Reshaping a nanobody against translation initiation factor IF-1

IF-1 is a small protein that helps bacterial ribosomes begin translation. The binder here is a nanobody, a single antibody domain with three variable loops, CDR1 to CDR3.

Target sequence: MAKKDGAIEVEGRVVEPLPNAMFRIELENGHKVLAHISGKMRQHYIRILPEDRVVVELSPYDLSRGRIVYRYK

Starting nanobody: QVQLQESGGGLVQAGGSLRLSCAASGSTSNILGVGWYRQAPGKQRELLASILNNGTIDYADSVKDRFTISRDNAKNTVYLQINSLKPEDTAVYYCNSLNPSSSRRLVDYWGQGTQVTVSS

A model of the two together, with the target as the first chain:
Amino acid sequence: MAKKDGAIEVEGRVVEPLPNAMFRIELENGHKVLAHISGKMRQHYIRILPEDRVVVELSPYDLSRGRIVYRYK
Amino acid sequence: QVQLQESGGGLVQAGGSLRLSCAASGSTSNILGVGWYRQAPGKQRELLASILNNGTIDYADSVKDRFTISRDNAKNTVYLQINSLKPEDTAVYYCNSLNPSSSRRLVDYWGQGTQVTVSS
Repeated sequence: MAKKDGAIEVEGRVVEPLPNAMFRIELENGHKVLAHISGKMRQHYIRILPEDRVVVELSPYDLSRGRIVYRYK
Repeated sequence: QVQLQESGGGLVQAGGSLRLSCAASGSTSNILGVGWYRQAPGKQRELLASILNNGTIDYADSVKDRFTISRDNAKNTVYLQINSLKPEDTAVYYCNSLNPSSSRRLVDYWGQGTQVTVSS
């Protein structure tokens, strides 16, 4: 049986920044998750602002937390 | 693949309380979270409360002082206790489940809804 990466990608809207470089993200169904910016995006100085559209990578073991891996222009 | 059935709605006087139930059947081990929503006629469906598989709970600001979500894993049932009801709480209440899809996305399954009517 092939082992599959459990990561789930979802789109959401940035609601507000939080301490420690975290962000509150609202998904299209209204659920909210906390996410930090990915190291790659931080290395490229990507800024995340309220109302930005983002892709968040979630673990199926903890859907309340994720990693922002993409920001739409 | 997952079936959800809400129950517990009805007619209640303002100030009263109801306990709504969302019973899940089918592939319940795949459920990643459950949310309670409501929709009044002519309005958009709104998320009221959610509980994720790790136990994380969130509430909409409009209801966080009056509504309580809980879960009984043995019964595959999620509850919403709705207290201090007001006429503006009148709506159809829906539960949904968040499930993984084969494309690494989330999929929603919805119940049929249960009517809550609050009389003044």

The site on IF-1 spans Gly6 to Val10, Asn29 to Val33, and Leu58 with the loop from Pro60 to Ser64. Residues are numbered sequentially along each chain, without an antibody numbering scheme. Every structure and outcome here is a computer prediction, and none is a laboratory measurement.

Substitutions are always in the nanobody. Each mutant is built on the current lead, initially the starting design, and compared with it.

1. In CDR3, Arg105 grazes the target's Ile8 and Glu9, while Leu106 packs against its Ile8 and Val10. Are Arg105Leu and Leu106Trp predicted to improve binding? No, they make it much worse. The mutant has no reliable bound pose. Tryptophan may be too bulky for this hydrophobic patch, though losing the arginine could also matter.

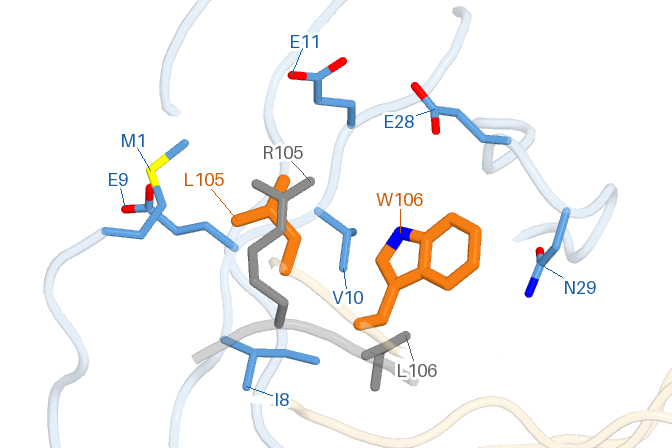
Arg105Leu and Leu106Trp near target Ile8, Glu9 and Val10, with old side chains in gray, new ones in orange and target residues in blue. Dashes in these pictures mark polar contacts in a single prediction; the discussion ignores those that don't recur across predictions.

2. Ser50 in CDR2 lightly touches the target's His31, and Leu106 rests on its Ile8 and Val10. Where does a mutant with Ser50Gly and Leu106Val land in the predictions? Below the current lead, with its placement uncertain. Both side chains shrink, so valine may fall short of the patch, or the serine's hydroxyl may be missed.

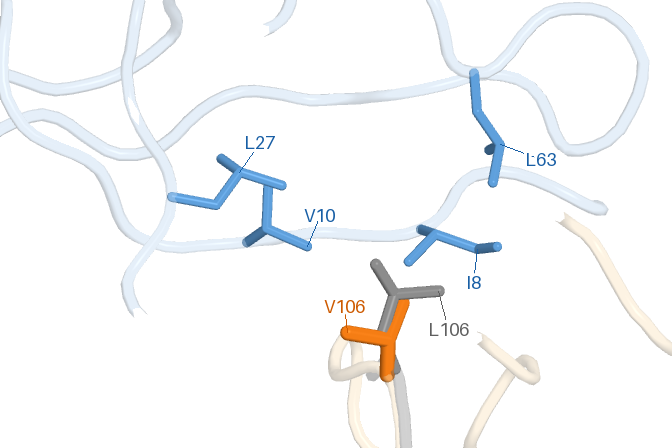
Leu106Val, overlaid on the earlier pose, with target Ile8, Val10, Leu27 and Leu63.

3. Val34 in CDR1 just brushes the target's His31. Is Val34Thr, paired with Leu106Asn at the contact with target Ile8 and Val10, expected to enhance or reduce affinity? It is expected to reduce it, and no dependable pose emerges. Asparagine is about leucine's size, but its polar amide is probably a poor partner for hydrocarbon side chains. Thr34 may share the blame.

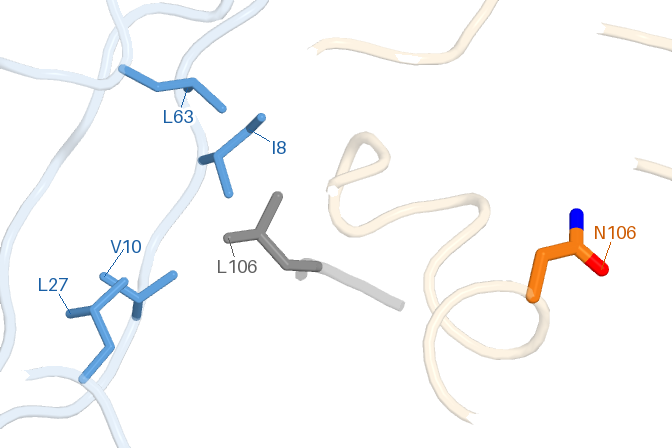
Leu106Asn, overlaid on the earlier pose, with target Ile8, Val10, Leu27 and Leu63.

4. Asn30 in CDR1 has no lasting contact with IF-1, while Leu52 in CDR2 packs on the target's Leu63 and Ser64. Is the binder improved by Asn30Gly and Leu52Tyr? It appears so in the model, and this becomes the current lead. Tyr52 keeps the old contacts and also reaches the target's His31, packing against it and forming a hydrogen bond. The ring's reach is a plausible cause, although Gly30, still without a steady contact, could help indirectly.

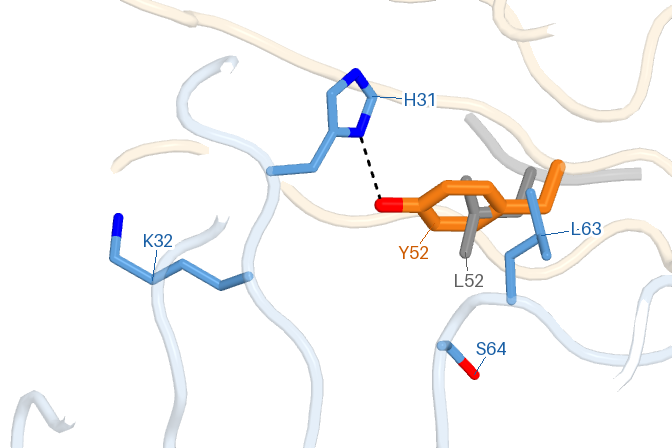
Leu52Tyr with target His31, Lys32, Leu63 and Ser64.

5. Ser50 sits lightly against the target's His31, as Arg105 does against its Ile8 and Glu9. Do Ser50Leu and Arg105His improve predicted binding? No, it becomes far worse, and the complex is no longer placed with confidence. A light contact need not mean spare room: leucine may crowd His31, while histidine gives up most of the positive charge near Glu9.

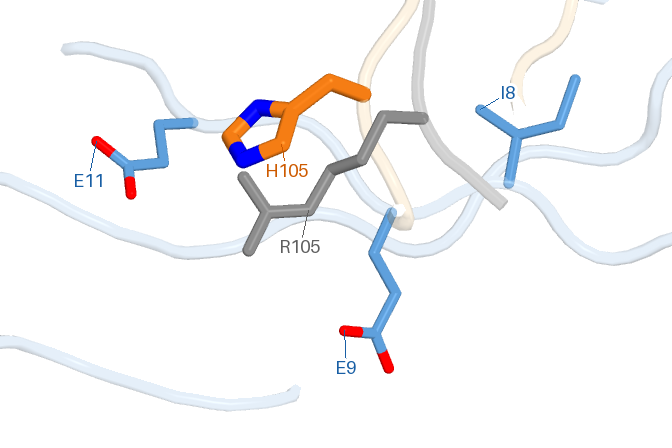
Arg105His, overlaid on the earlier pose, with target Ile8, Glu9 and Glu11.

6. Arg105 skims the target's Ile8 and Glu9, next to Leu106 on its Ile8 and Val10. Where do Arg105Ile and Leu106Phe put the design? Far below the current lead in predicted binding, without a trustworthy pose. Both new residues are hydrophobic, so that alone is not enough. A rigid ring may fit poorly at 106, or isoleucine may be a poor replacement beside an acidic residue.

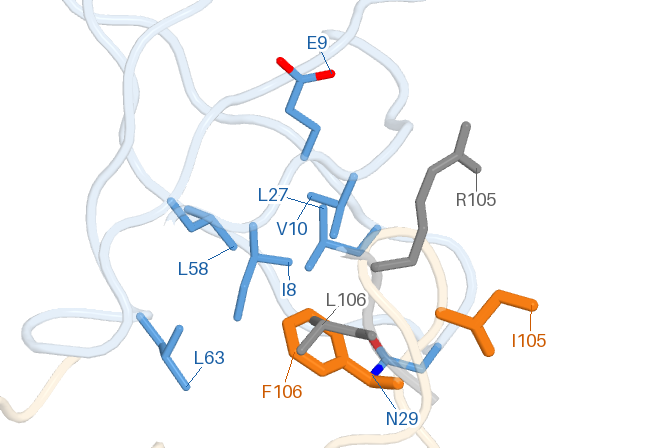
Arg105Ile and Leu106Phe with target Ile8, Glu9, Val10 and Leu63.

7. In CDR3, Leu98 packs on the target's His31. Arg104 hydrogen-bonds to the backbone of target Ala7 and pairs backbone to backbone with target Glu9. Should Leu98Lys and Arg104Ile raise or lower affinity? They are expected to lower it sharply, and no clear pose remains. Lysine brings charge into a packing contact, while isoleucine lacks arginine's reach and polar tip. Either could be costly.

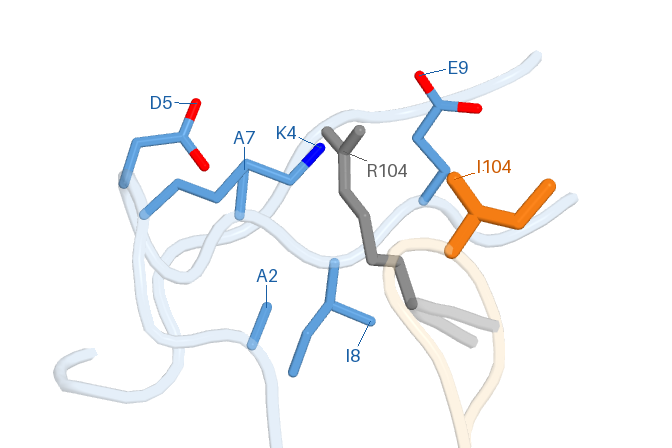
Arg104Ile, overlaid on the earlier pose, with target Asp5, Ala7, Ile8 and Glu9.

8. Asn53 in CDR2 hydrogen-bonds to the backbone of the target's Pro60, and Arg105 grazes its Ile8 and Glu9. Do Asn53Thr and Arg105Asp make a better binder? The prediction suggests not; binding worsens. Thr53 holds no steady contact, perhaps because it is too short to reach that backbone. Asp105 keeps the light touch but places a negative charge near Glu9, which may add repulsion.

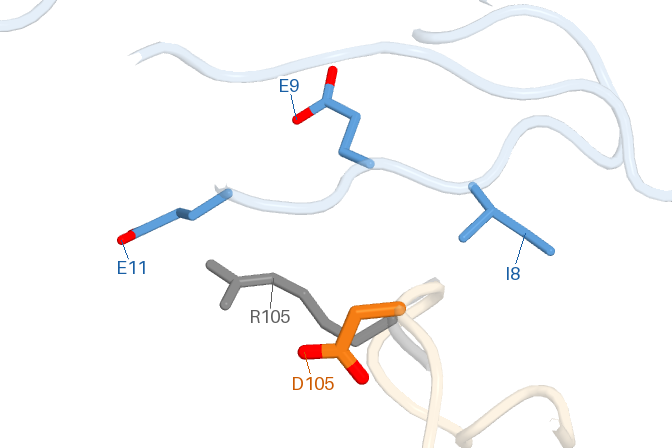
Arg105Asp with target Ile8, Glu9 and Glu11.

9. Ser50 brushes the target's His31, while Tyr52 hydrogen-bonds to that histidine and packs on it, Leu63 and Ser64. Are Ser50Gly and Tyr52Asp predicted to strengthen binding? No, they weaken it and leave the pose in doubt. A short, charged aspartate is unlikely to cover the surface the ring did, though the glycine's share cannot be separated out.

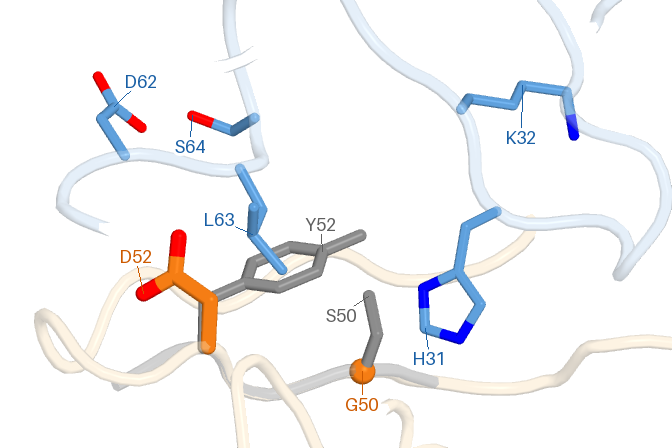
Tyr52Asp and Ser50Gly, overlaid on the earlier pose, with target His31, Lys32, Leu63 and Ser64.

10. Asn99 in CDR3 makes no consistent contact with IF-1. Where does Asn99Thr land on its own? Its predicted binding falls below the current lead's. Thr99 has no steady contact either, yet the nanobody's Asn53 loses its hydrogen bond to the backbone of target Pro60. Local contacts do not explain this; Asn99 may help hold the loops in shape.

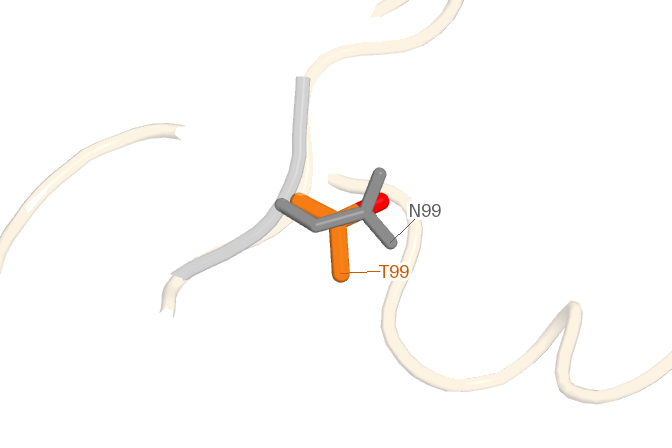
Asn99Thr, with no target residue close enough to be drawn.

11. Ser101 in CDR3 has no stable partner on IF-1, whereas Arg104 bonds to the backbone of target Ala7 and Glu9. Are Ser101Glu and Arg104Tyr expected to help or hurt affinity? They are expected to hurt it badly, with no convincing pose. Together they make the loop more negative, which may be unwelcome near the target's Asp5 and Glu9.

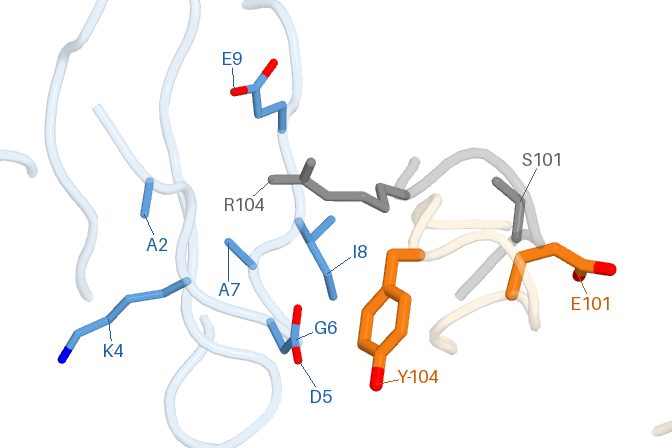
Arg104Tyr and Ser101Glu with target Asp5, Gly6, Ala7, Ile8 and Glu9.

12. Thr56 in CDR2 packs on the target's Ser64, and Leu106 on its Ile8 and Val10. Is the nanobody improved by Thr56Val and Leu106Tyr? Apparently not; modelled binding is much worse and the pose unresolved. Valine removes a hydroxyl beside a polar partner. Every aromatic tried at 106 has also fared very poorly, suggesting limited room, although each came with another substitution.

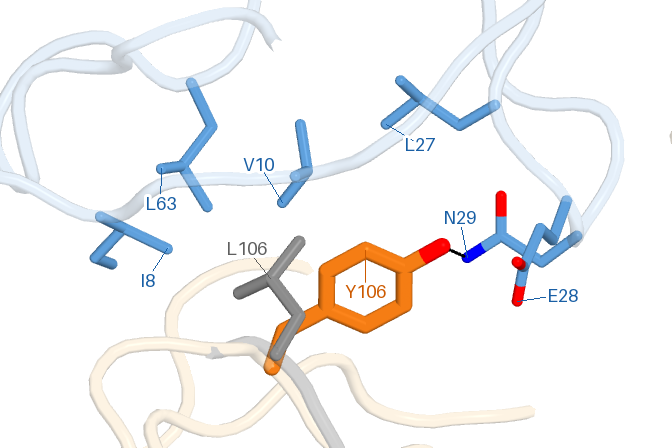
Leu106Tyr with target Ile8, Val10, Leu27 and Leu63.

13. Ser50 has only slight contact with the target's His31, and Arg105 with its Ile8 and Glu9. Do Ser50Gln and Arg105Pro improve computed binding? No, it drops steeply, and the model settles on no reliable arrangement. Glutamine may be too long for position 50, and proline could distort the backbone between the contact residues Arg104 and Leu106.

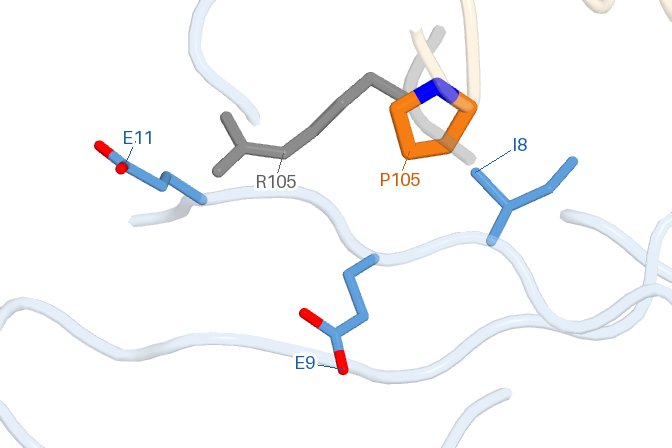
Arg105Pro, overlaid on the earlier pose, with target Ile8, Glu9 and Glu11.

14. Leu32 in CDR1 packs on the target's Pro60 and Leu63. Asn54 in CDR2 hydrogen-bonds to its Asp62 and the backbone of its Tyr61. Where does a mutant with Leu32Gly and Asn54Ser land? Above the current lead in the prediction, so it takes over. Gly32 only grazes Leu63, and Ser54 gives up the Tyr61 bond but both bonds to and packs on Asp62. Meanwhile the nanobody's Pro100 gains packing on target Ile8 and Leu63, and its Leu106 reaches Leu63 too. Removing Leu32 may let CDR3 settle closer, though neither substitution is tested alone.

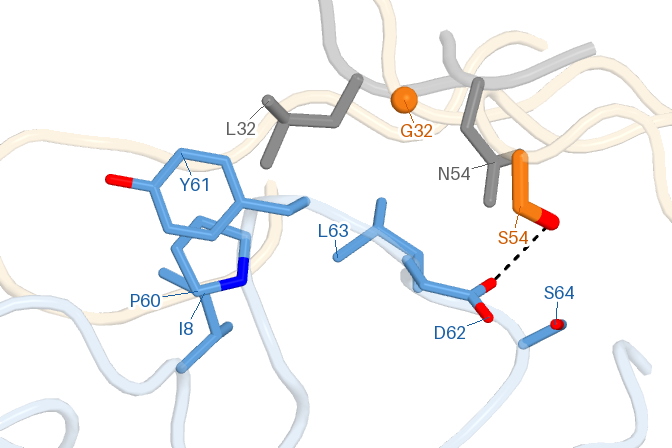
Asn54Ser and Leu32Gly with target Pro60, Tyr61, Asp62 and Leu63.

15. Tyr52 packs on the target's His31, Leu63 and Ser64 and hydrogen-bonds to His31. Is Tyr52Phe, which removes just the hydroxyl, expected to enhance or reduce affinity? It is expected to enhance it, and the mutant becomes the current lead. Phe52 keeps the packing, and the nanobody's Ser50 now forms a hydrogen bond to His31. The ring seems to be the useful part, with serine perhaps better placed to serve the histidine.

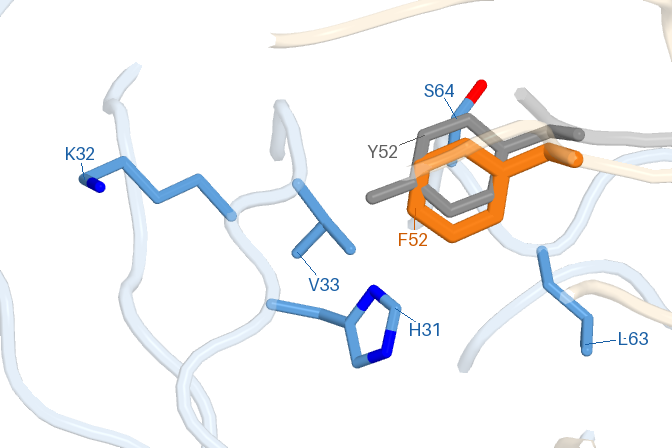
Tyr52Phe with target His31, Lys32, Val33, Leu63 and Ser64.

16. Leu98 lies against the target's His31. Is the binder improved by Leu98Tyr? It appears not; predicted binding is far worse. Tyr98 still packs on His31, but the pose shifts and the nanobody's Phe52 loses that contact. Arg104 trades its backbone bonds with target Ala7 and Glu9 for one with Glu11 and packing on Glu9, while Pro100 picks up target Val10. The larger ring probably pushes the interface out of register, and the new contacts do not compensate.

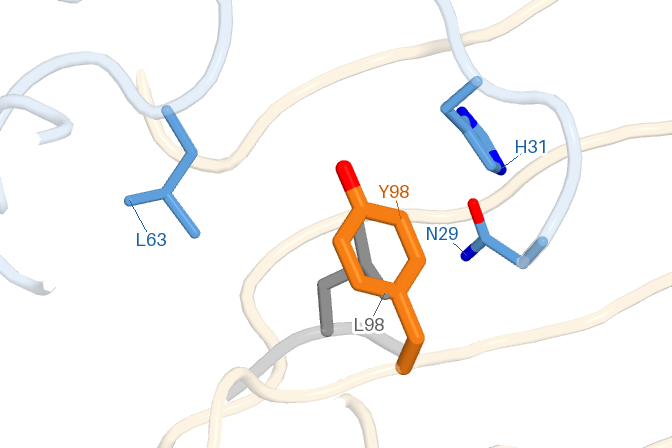
Leu98Tyr with target Asn29, His31 and Leu63.

17. Phe52 covers the target's His31, Leu63 and Ser64, and Pro100 in CDR3 packs on its Ile8 and Leu63. Are Phe52Ser and Pro100Lys predicted to improve binding? No, they make it much worse, and no firm pose is found. Both replace nonpolar packing around Leu63 with polar groups, which likely strips the interface of much of its hydrophobic center.

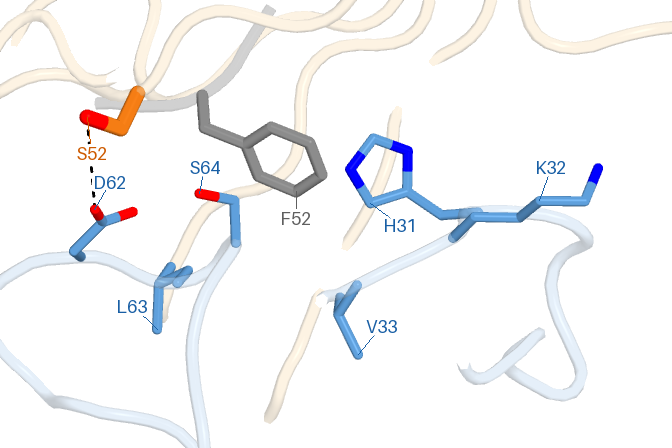
Phe52Ser with target His31, Val33, Leu63 and Ser64.

18. Gly33 in CDR1 skims the target's Leu63, while Pro100 sits on its Ile8 and Leu63. Where do Gly33Ala and Pro100Ile place the design? Above the current lead in predicted binding, and both are kept. Ile100 adds packing on target Pro60, and Ala33 lightly touches His31 and Leu63. Elsewhere, the nanobody's Phe52 reaches target Val33, Arg104 packs on Gly6, and Asp58 forms a salt bridge with Lys32. Tyr37 and Leu98 lose a hydrogen bond and packing, respectively, with target His31, and Arg104 loses its Ala7 bond. Fuller hydrophobic filling may outweigh these losses, but the credit belongs to the pair.

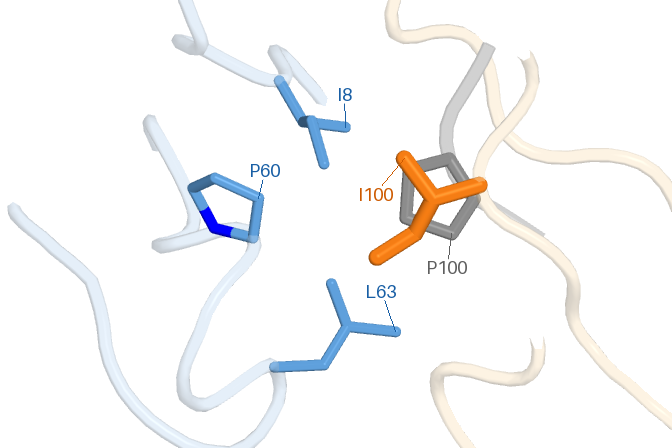
Pro100Ile with target Ile8, Pro60 and Leu63.

19. Gly32 grazes the target's Leu63, and Asn53 hydrogen-bonds to the backbone of its Pro60 and Leu63. Are Gly32Pro and Asn53Leu expected to enhance or reduce affinity? They are expected to reduce it. Pro32 does pack on Leu63, but Leu53 has no steady contact, and the nanobody's Phe52 and Arg104 lose their packing on target Val33 and Pro60, respectively. Leucine's side chain cannot replace the amide's hydrogen bonds, and proline may also constrain CDR1.

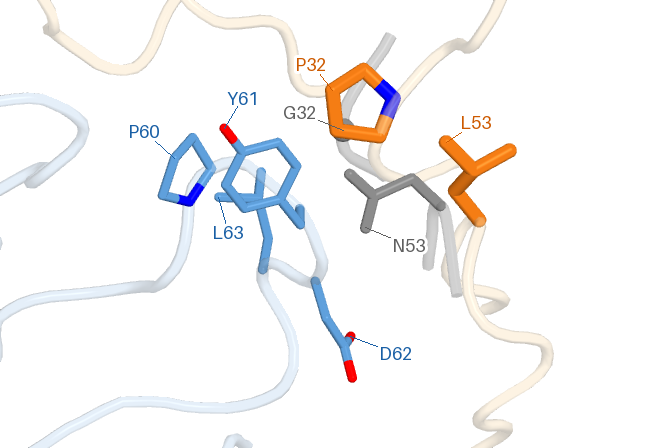
Asn53Leu and Gly32Pro with target Pro60, Tyr61, Asp62 and Leu63.

The best design overall is mutant 18, which carries Asn30Gly, Leu32Gly, Gly33Ala, Leu52Phe, Asn54Ser and Pro100Ile. It is predicted to bind far better than the starting nanobody, with a confidently modelled interface.

Final nanobody: QVQLQESGGGLVQAGGSLRLSCAASGSTSGIGAVGWYRQAPGKQRELLASIFNSGTIDYADSVKDRFTISRDNAKNTVYLQINSLKPEDTAVYYCNSLNISSSRRLVDYWGQGTQVTVSS

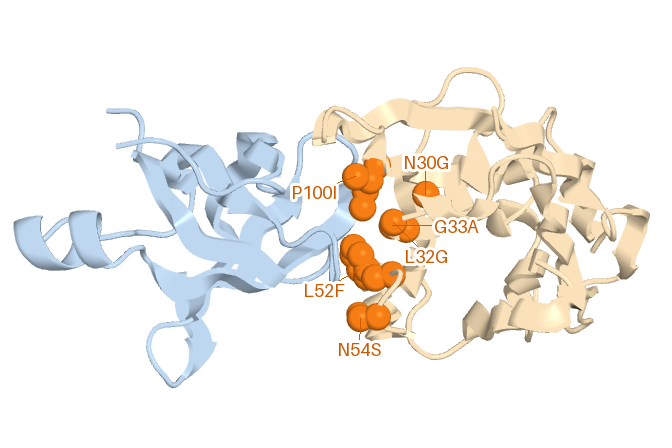
The whole final complex, with the target in pale blue, the nanobody in pale orange and side chains that differ from the start as orange spheres.

So what does IF-1 want from a binder? The predictions favor hydrophobic packing around the target's Leu63, supplied by the nanobody's Phe52, Leu98, Ile100 and Leu106. Position 52 suits an aromatic ring without a hydroxyl, which also covers target His31, Val33 and Ser64. Positions 98, 100 and 106 suit branched aliphatic side chains, with Ile100 reaching target Ile8 and Pro60, and Leu106 covering Ile8 and Val10. Small residues at 32 and 33 may leave room for this packing.

Around that center, the predictions favor polar partners: Ser50 for the target's His31, Asn53 for the backbone of its Pro60 and Leu63, Ser54 for its Asp62, Thr56 for its Ser64 and Asp58 for its Lys32. In the framework, Tyr37 bonds to the backbone of target Asn29, and Leu47 packs on Gly30 and His31. Arg104, which ends up against target Gly6 and Pro60, looks worth keeping, as do Arg105 and Asn99 despite their light or absent contacts.

The predictions argue against aromatic bulk at 98 or 106, short polar residues at 52 or 106, lysine in the hydrophobic center, larger side chains at 50 and losing the amide at 53. Only the cautions about Leu98Tyr and replacing Asn99 rest on single substitutions; the rest are inferred from pairs.